Student: The target is a DUF6950 domain-containing protein from Yersinia.

Target sequence: MNHGRITSYLSQIMEEQFEFGKNDCHIMAFSVVDLILDTEYRLELIGKYKTSKAGFKHLAKTGTFKNITHLCQVLADQVEIPRDGDILLDGQHCSIYWMGKYLVLNEETNKYQIERYSHDDSTCLIYRIREGQ

Starting minibinder: MTLLEIFYRLEELYLETEDPELKLAVLEAKAAVFEAAMRSGELEKTFNDVPPERRESFYRFLEQVIEMDRAEQ

Predicted starting complex, target first:
Amino acid sequence: MNHGRITSYLSQIMEEQFEFGKNDCHIMAFSVVDLILDTEYRLELIGKYKTSKAGFKHLAKTGTFKNITHLCQVLADQVEIPRDGDILLDGQHCSIYWMGKYLVLNEETNKYQIERYSHDDSTCLIYRIREGQ
Amino acid sequence: MTLLEIFYRLEELYLETEDPELKLAVLEAKAAVFEAAMRSGELEKTFNDVPPERRESFYRFLEQVIEMDRAEQ
Repeated sequence: MNHGRITSYLSQIMEEQFEFGKNDCHIMAFSVVDLILDTEYRLELIGKYKTSKAGFKHLAKTGTFKNITHLCQVLADQVEIPRDGDILLDGQHCSIYWMGKYLVLNEETNKYQIERYSHDDSTCLIYRIREGQ
Repeated sequence: MTLLEIFYRLEELYLETEDPELKLAVLEAKAAVFEAAMRSGELEKTFNDVPPERRESFYRFLEQVIEMDRAEQ
């Protein structure tokens, strides 16, 4: 796992205005997966939709994975204690665990911010991408 | 063991520890180890793949992580 490239990506999207089809939580998760696995799955989503509903339909219709849950079932193992790069999945919402934090959209600023992960309060499933081998 | 490896082990301990006073102590240690890694240049060795034009925002992100840890104490 290349910590520098993933940190660079997450820091970049935190400075951007939120936009479906550019930096939404699915594109963020797919982008981190691509950085871990050296793949290009995010290209199936980038620029392909402008709303949440259209994004779910687009992925289900034309994506390699039907949704983020399907990606996790195929490429990841469910774990109980998060580590850097793990996908946090709560229903249709997802985020990335990184350095004890995760990214959450701040609707007042329309930008991502970090929040502390609280294991005792978490309702998320945690998925770790299987790296090579 | 590098300072960043110690930082990640402290993160695991923070998540596994249930005692609030111990969690705060671990959080304080985690922040101190991270600052030591920045001062020693160990952080730059690990993150040398960061493009020069993104280094300022990259360090702002890391500083936010540390500031949040301190605010929780």

Tutor: Every structure and every verdict on binding here is computed, not measured.

Student: What happens in the first trial, with binder replacements K30→Y/D69→V?

Tutor: The modelled interface deteriorates, so the starting design stays as the baseline. In it, K30 on helix 2 sits near the target's like-charged K101 and R116, while D69 on helix 3 forms salt bridges with both. The variant cannot be placed reliably. Losing the bridges may outweigh any relief from repulsion, but this trial cannot separate the replacements.

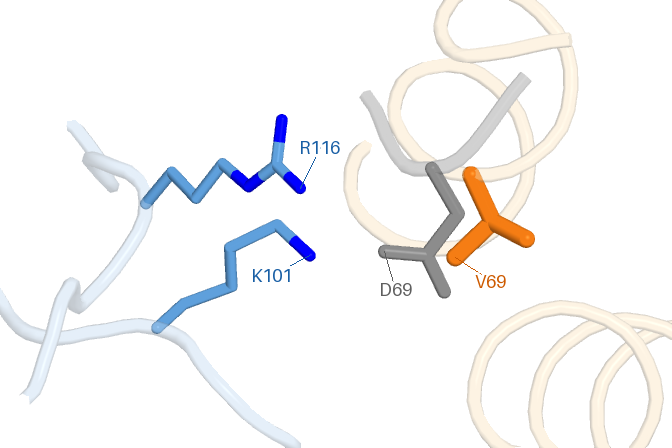
D69→V beside target K101 and R116, with the old side chain gray, the new one orange and target residues blue. Throughout, dashed lines are the polar contacts of just the one model drawn; the text goes by what most predictions agree on, which may be fewer bonds.

Student: And D69→N on its own?

Tutor: The modelled interface deteriorates here too, and the pose is uncertain. Asparagine keeps roughly the shape of aspartate without its charge, which suggests that the target's K101 and R116 favor a negative partner.

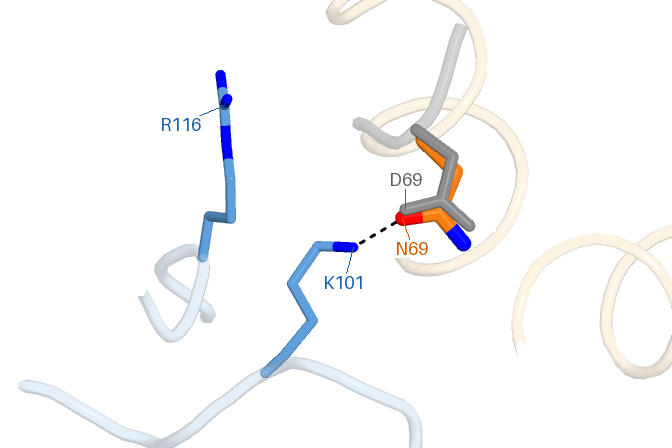
D69→N with target K101 and R116.

Student: What about E11→I, in helix 1?

Tutor: The modelled interface improves greatly, making this the new baseline. The binder's E11 hydrogen-bonds to target Y97, whereas I11 rests against target M99, whose nonpolar side chain plausibly suits isoleucine better. Other contacts shift too. Binder Y8 gains M99 as F7 loses it, L15 trades target P82 for G100, and S57 reaches target E15. The salt bridge from binder E12 to target R83 disappears.

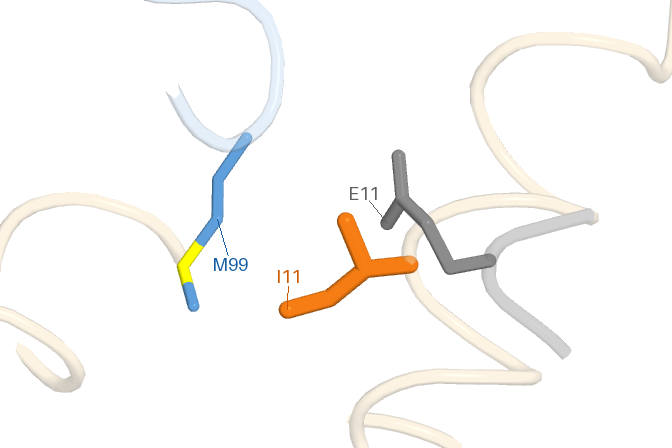
E11→I near target M99, with the old binder laid onto the new pose.

Student: How does R54→K, in helix 3, fare?

Tutor: The modelled interface holds about level, and the baseline keeps R54. The arginine lies against target Q12 and hydrogen-bonds to it, while lysine only grazes it. That bond appears to be dispensable.

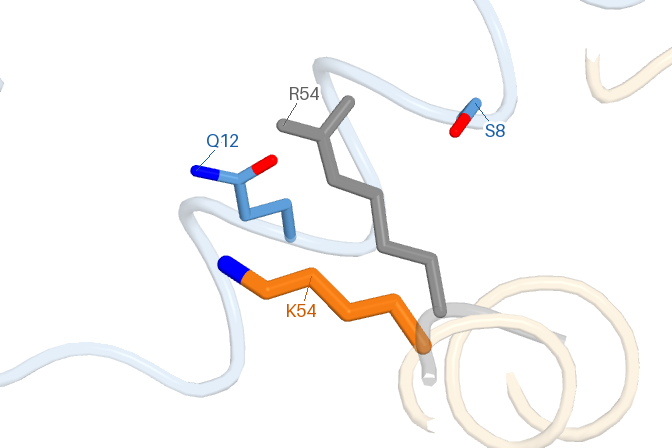
R54→K with target S8 and Q12.

Student: What does E16→K do in helix 1?

Tutor: It makes the modelled interface deteriorate sharply. The binder's E16 makes only glancing contact with target R83, and with lysine no dependable pose emerges. The charge reversal may cause repulsion from that arginine.

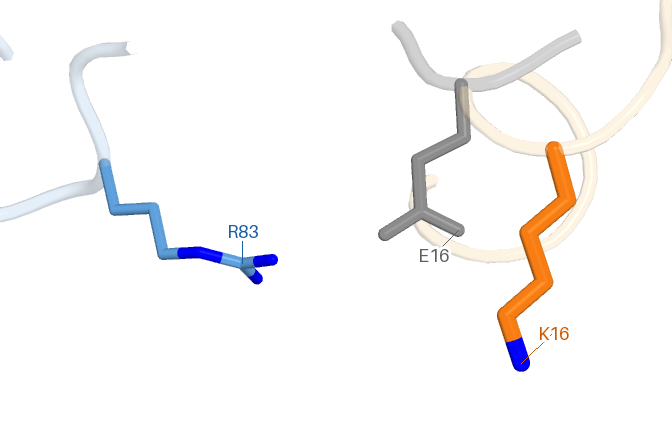
E16→K near target R83, with the variant laid onto the earlier design's pose.

Student: And its neighbor, with L15→I?

Tutor: The modelled interface is essentially unchanged, so L15 stays. Both side chains lie against target G100. Glycine leaves its backbone exposed, and either nonpolar shape seems able to cover it.

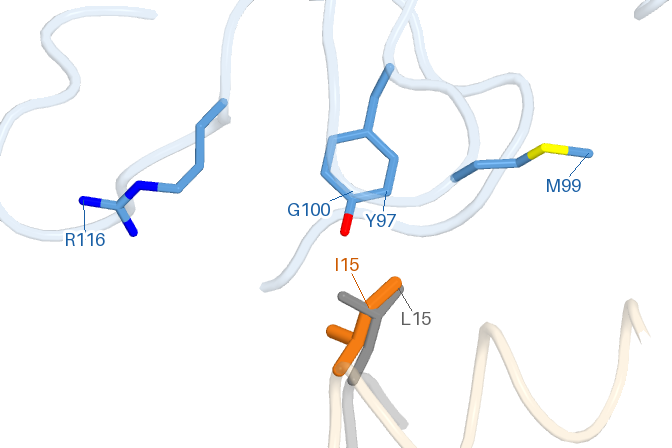
L15→I with target Y97, M99, G100 and R116.

Student: What if position 16 takes E16→V?

Tutor: There is no real change in the modelled interface, and E16 is retained. Valine gives up the faint contact with target R83 and finds no lasting partner. Since removing the negative charge costs little, the earlier trouble probably comes from introducing lysine.

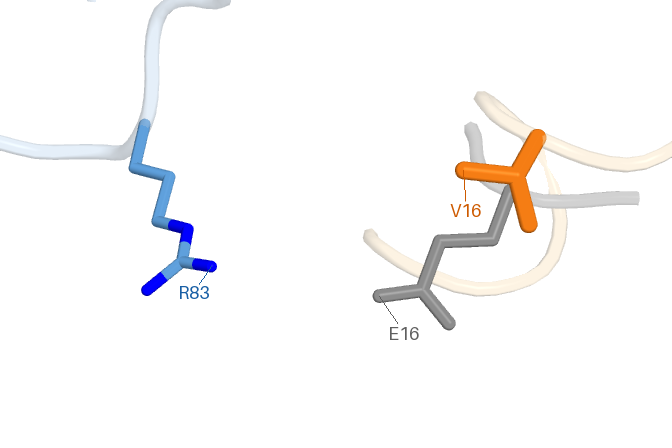
E16→V near target R83.

Student: How about Q64→E, in helix 3?

Tutor: The modelled interface deteriorates badly. The binder's Q64 leans on target I114, and the glutamate variant has no trustworthy placement. The two side chains are similar in size, so the likely cost is a charge against a nonpolar surface, where it would be partly deprived of water.

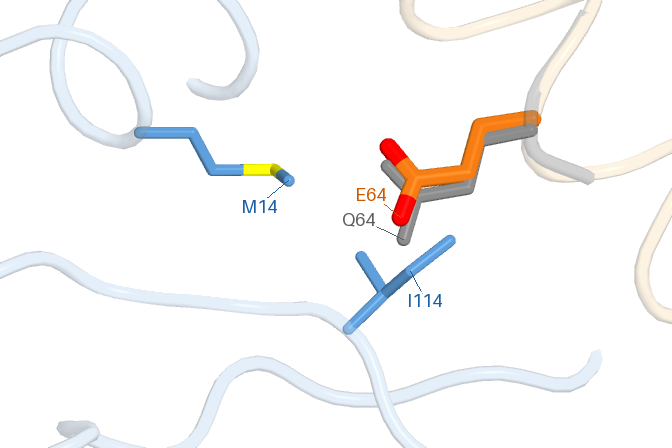
Q64→E with target M14 and I114.

Student: What comes of Y8→H, in helix 1?

Tutor: A large deterioration of the modelled interface. In the baseline, Y8 sits against target H3 and M99; with histidine, the binder's position becomes unclear. A smaller, more polar ring may cover that patch less well.

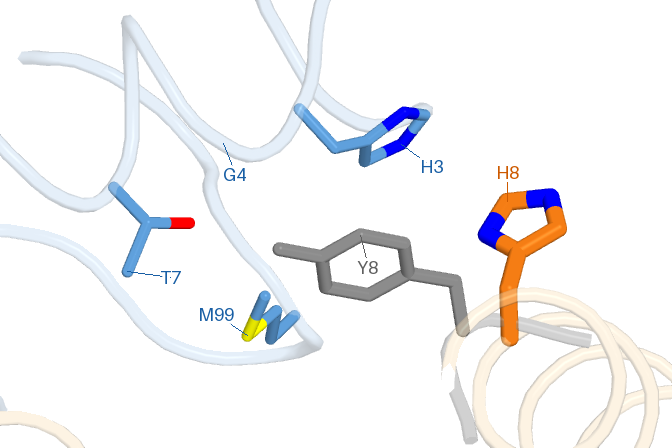
Y8→H with target H3, G4, T7 and M99, the variant laid onto the earlier design's pose.

Student: And V65→T, in helix 3?

Tutor: The modelled interface deteriorates severely. The binder's V65 nestles against target M99 and K101, while the threonine variant yields no convincing pose. Threonine swaps a methyl group for a hydroxyl with little change in shape, so this spot probably needs a nonpolar surface. Replacements at 64, 8 and 65 are all left behind.

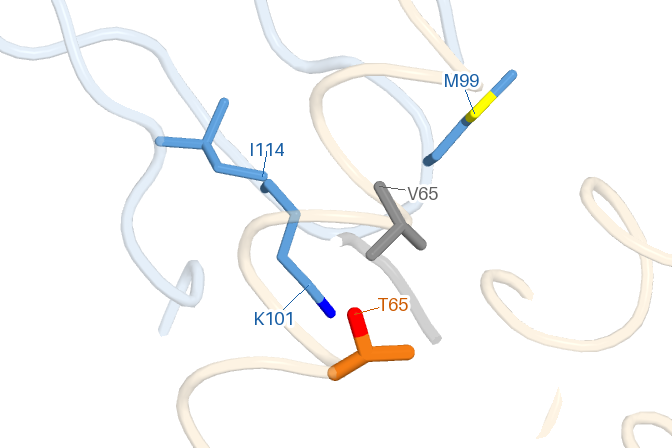
V65→T with target M99, K101 and I114, the variant laid onto the earlier design's pose.

Student: What about R54→N/L62→V together, both in helix 3?

Tutor: The modelled interface improves, and both join the baseline. N54 gives up the arginine's hydrogen bond to target Q12 and lightly brushes S8, S11 and Q12. V62 only skims target T7 and M99, which leucine contacts more fully. Meanwhile, binder F58 gains a backbone hydrogen bond to S11 and F61 reaches M99, though S57 loses target E15. Shorter side chains may let the helix settle differently, but neither replacement can take the credit alone.

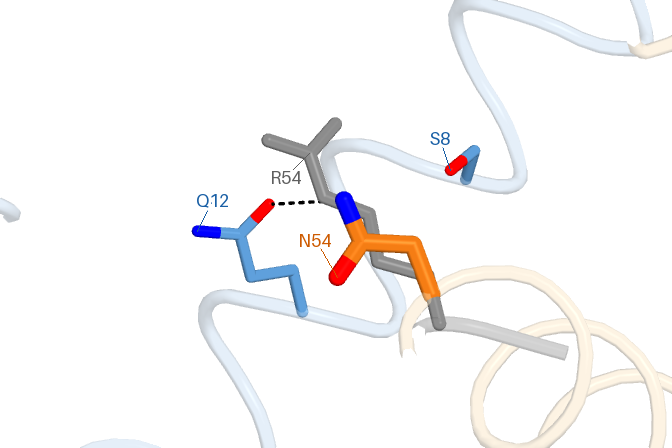
R54→N with target S8 and Q12.

Student: What happens with I11→E, restoring the original residue?

Tutor: The modelled interface deteriorates steeply, so I11 stays. Glutamate still touches target M99 and adds a hydrogen bond to the backbone of G100. Binder F7, Y8 and D69 also gain contacts, with target M99, D84 and R116 respectively. However, binder S57 stops resting on target S11, and F58 loses S8 and its backbone bond to S11. Both directions of this swap favor isoleucine, suggesting that a nonpolar residue here helps seat the whole binder.

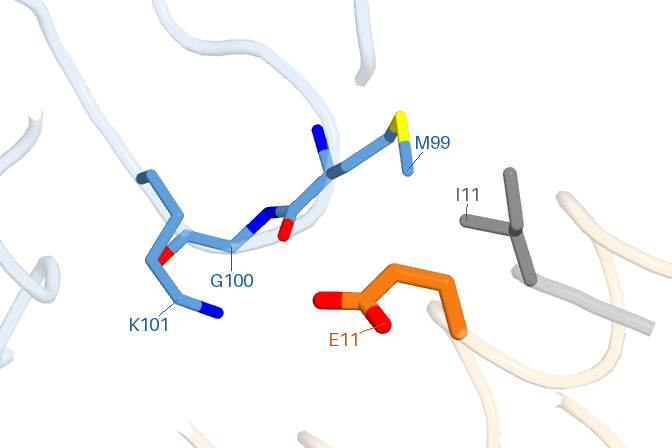
I11→E with target M99, G100 and K101.

Student: And K30→Y by itself?

Tutor: The modelled interface deteriorates heavily, and K30 remains. Neither residue has a persistent target contact in this setting. Binder S57 loses a hydrogen bond to target S11, but the contacts do not explain how position 30 causes that. The result also cautions against blaming D69→V alone for the first trial.

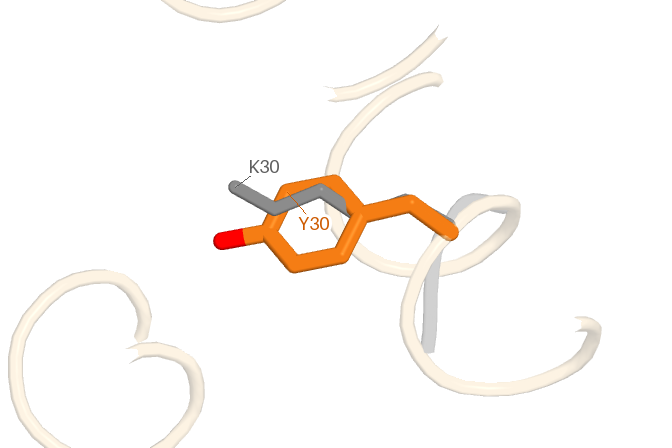
K30→Y, with no target residue close enough to be drawn.

Student: How does R55→Y, in helix 3, turn out?

Tutor: With a major deterioration of the modelled interface, so it is dropped. The binder's R55 has no regular partner on the target, yet the tyrosine variant cannot be positioned with confidence. The contacts offer no explanation.

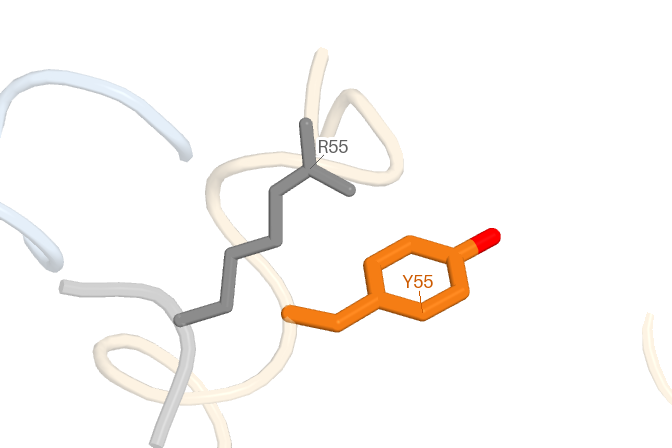
R55→Y, with no target residue near enough to show.

Student: What about F58→L, in the same helix?

Tutor: The modelled interface deteriorates greatly, and the baseline keeps F58. Phenylalanine covers target G4, T7 and S8 and makes a backbone hydrogen bond to S11. Leucine retains T7 and S8 but loses the others, and binder Q64 parts from target I114. The broad ring probably fills the space over the glycine better and steadies the helix.

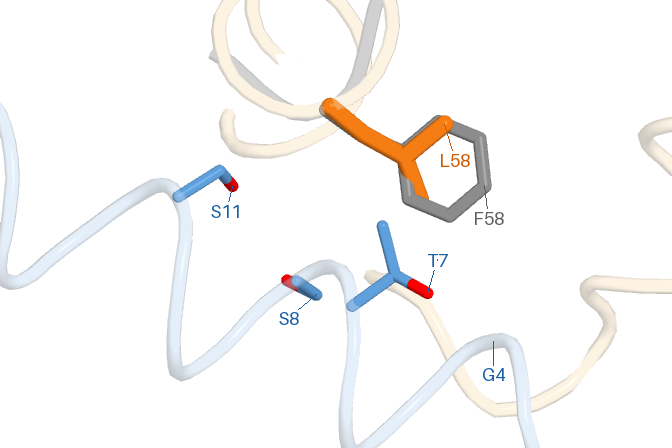
F58→L with target G4, T7, S8 and S11.

Student: And E63→R, also in helix 3?

Tutor: The modelled interface improves, and this becomes the baseline. Neither side chain keeps up any contact with the target. Elsewhere, the binder's loop residue V50 gains target S8, and S57 regains target E15. The effect is presumably indirect, since the contacts do not show why arginine helps.

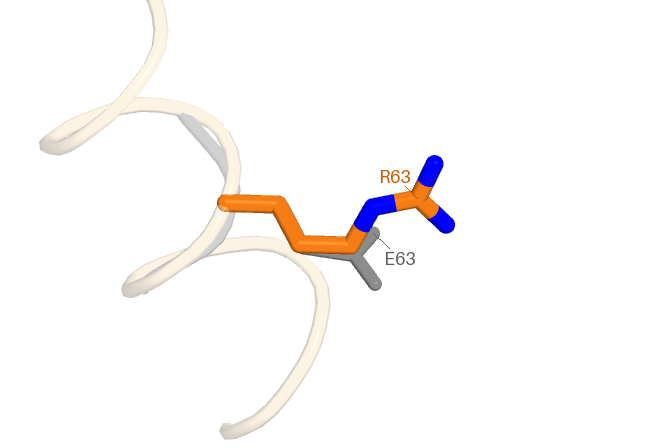
E63→R, with no target residue within drawing range.

Student: Which design is best overall?

Tutor: This last one, carrying E11→I/R54→N/L62→V/E63→R. Its modelled interface is greatly improved over the start, and its pose is predicted with confidence.

Final minibinder: MTLLEIFYRLIELYLETEDPELKLAVLEAKAAVFEAAMRSGELEKTFNDVPPENRESFYRFVRQVIEMDRAEQ

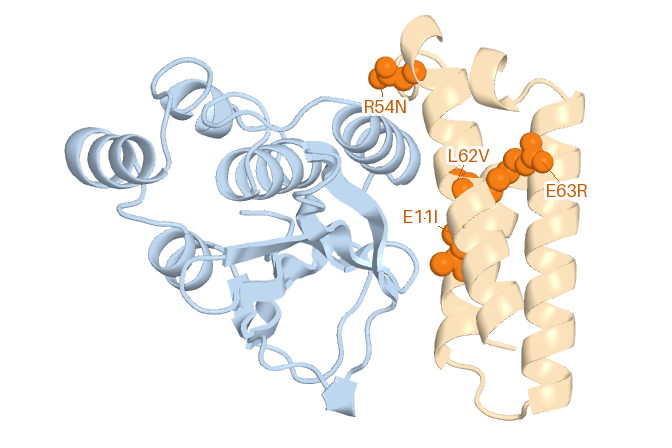
The whole final complex, with the target pale blue, the binder pale orange and side chains that differ from the start as orange spheres.

Student: So what does this target want from a binder?

Tutor: The predictions favor nonpolar cover around target M99, supplied by binder I11, F61, V62 and V65. At 11 and 65, the polar alternatives tried are costly. Position 15 accepts leucine or isoleucine over target G100. Along the target's first helix, large aromatic rings are preferred: binder Y8 by H3 and G4, and F58 over G4, T7 and S8. Near target I114, binder Q64 does far better than glutamate, with F61 and M68 alongside.

Polar contacts surround this core. In the final model, binder N54 hydrogen-bonds to target S8 and Q12, and S57 to S11. Salt bridges join binder D49 to target R5, binder R60 to target E15, and binder D69 and E72 to target K101. Of these charges, only D69 is tested, and the predictions favor keeping it.

They argue against lysine at binder position 16 near target R83, smaller replacements for the rings at 8 and 58, and added polarity in the core, even when it brings a hydrogen bond. They also favor R63 and disfavor tyrosine at 30 and 55, so binder positions away from direct contact cannot be assumed free to change.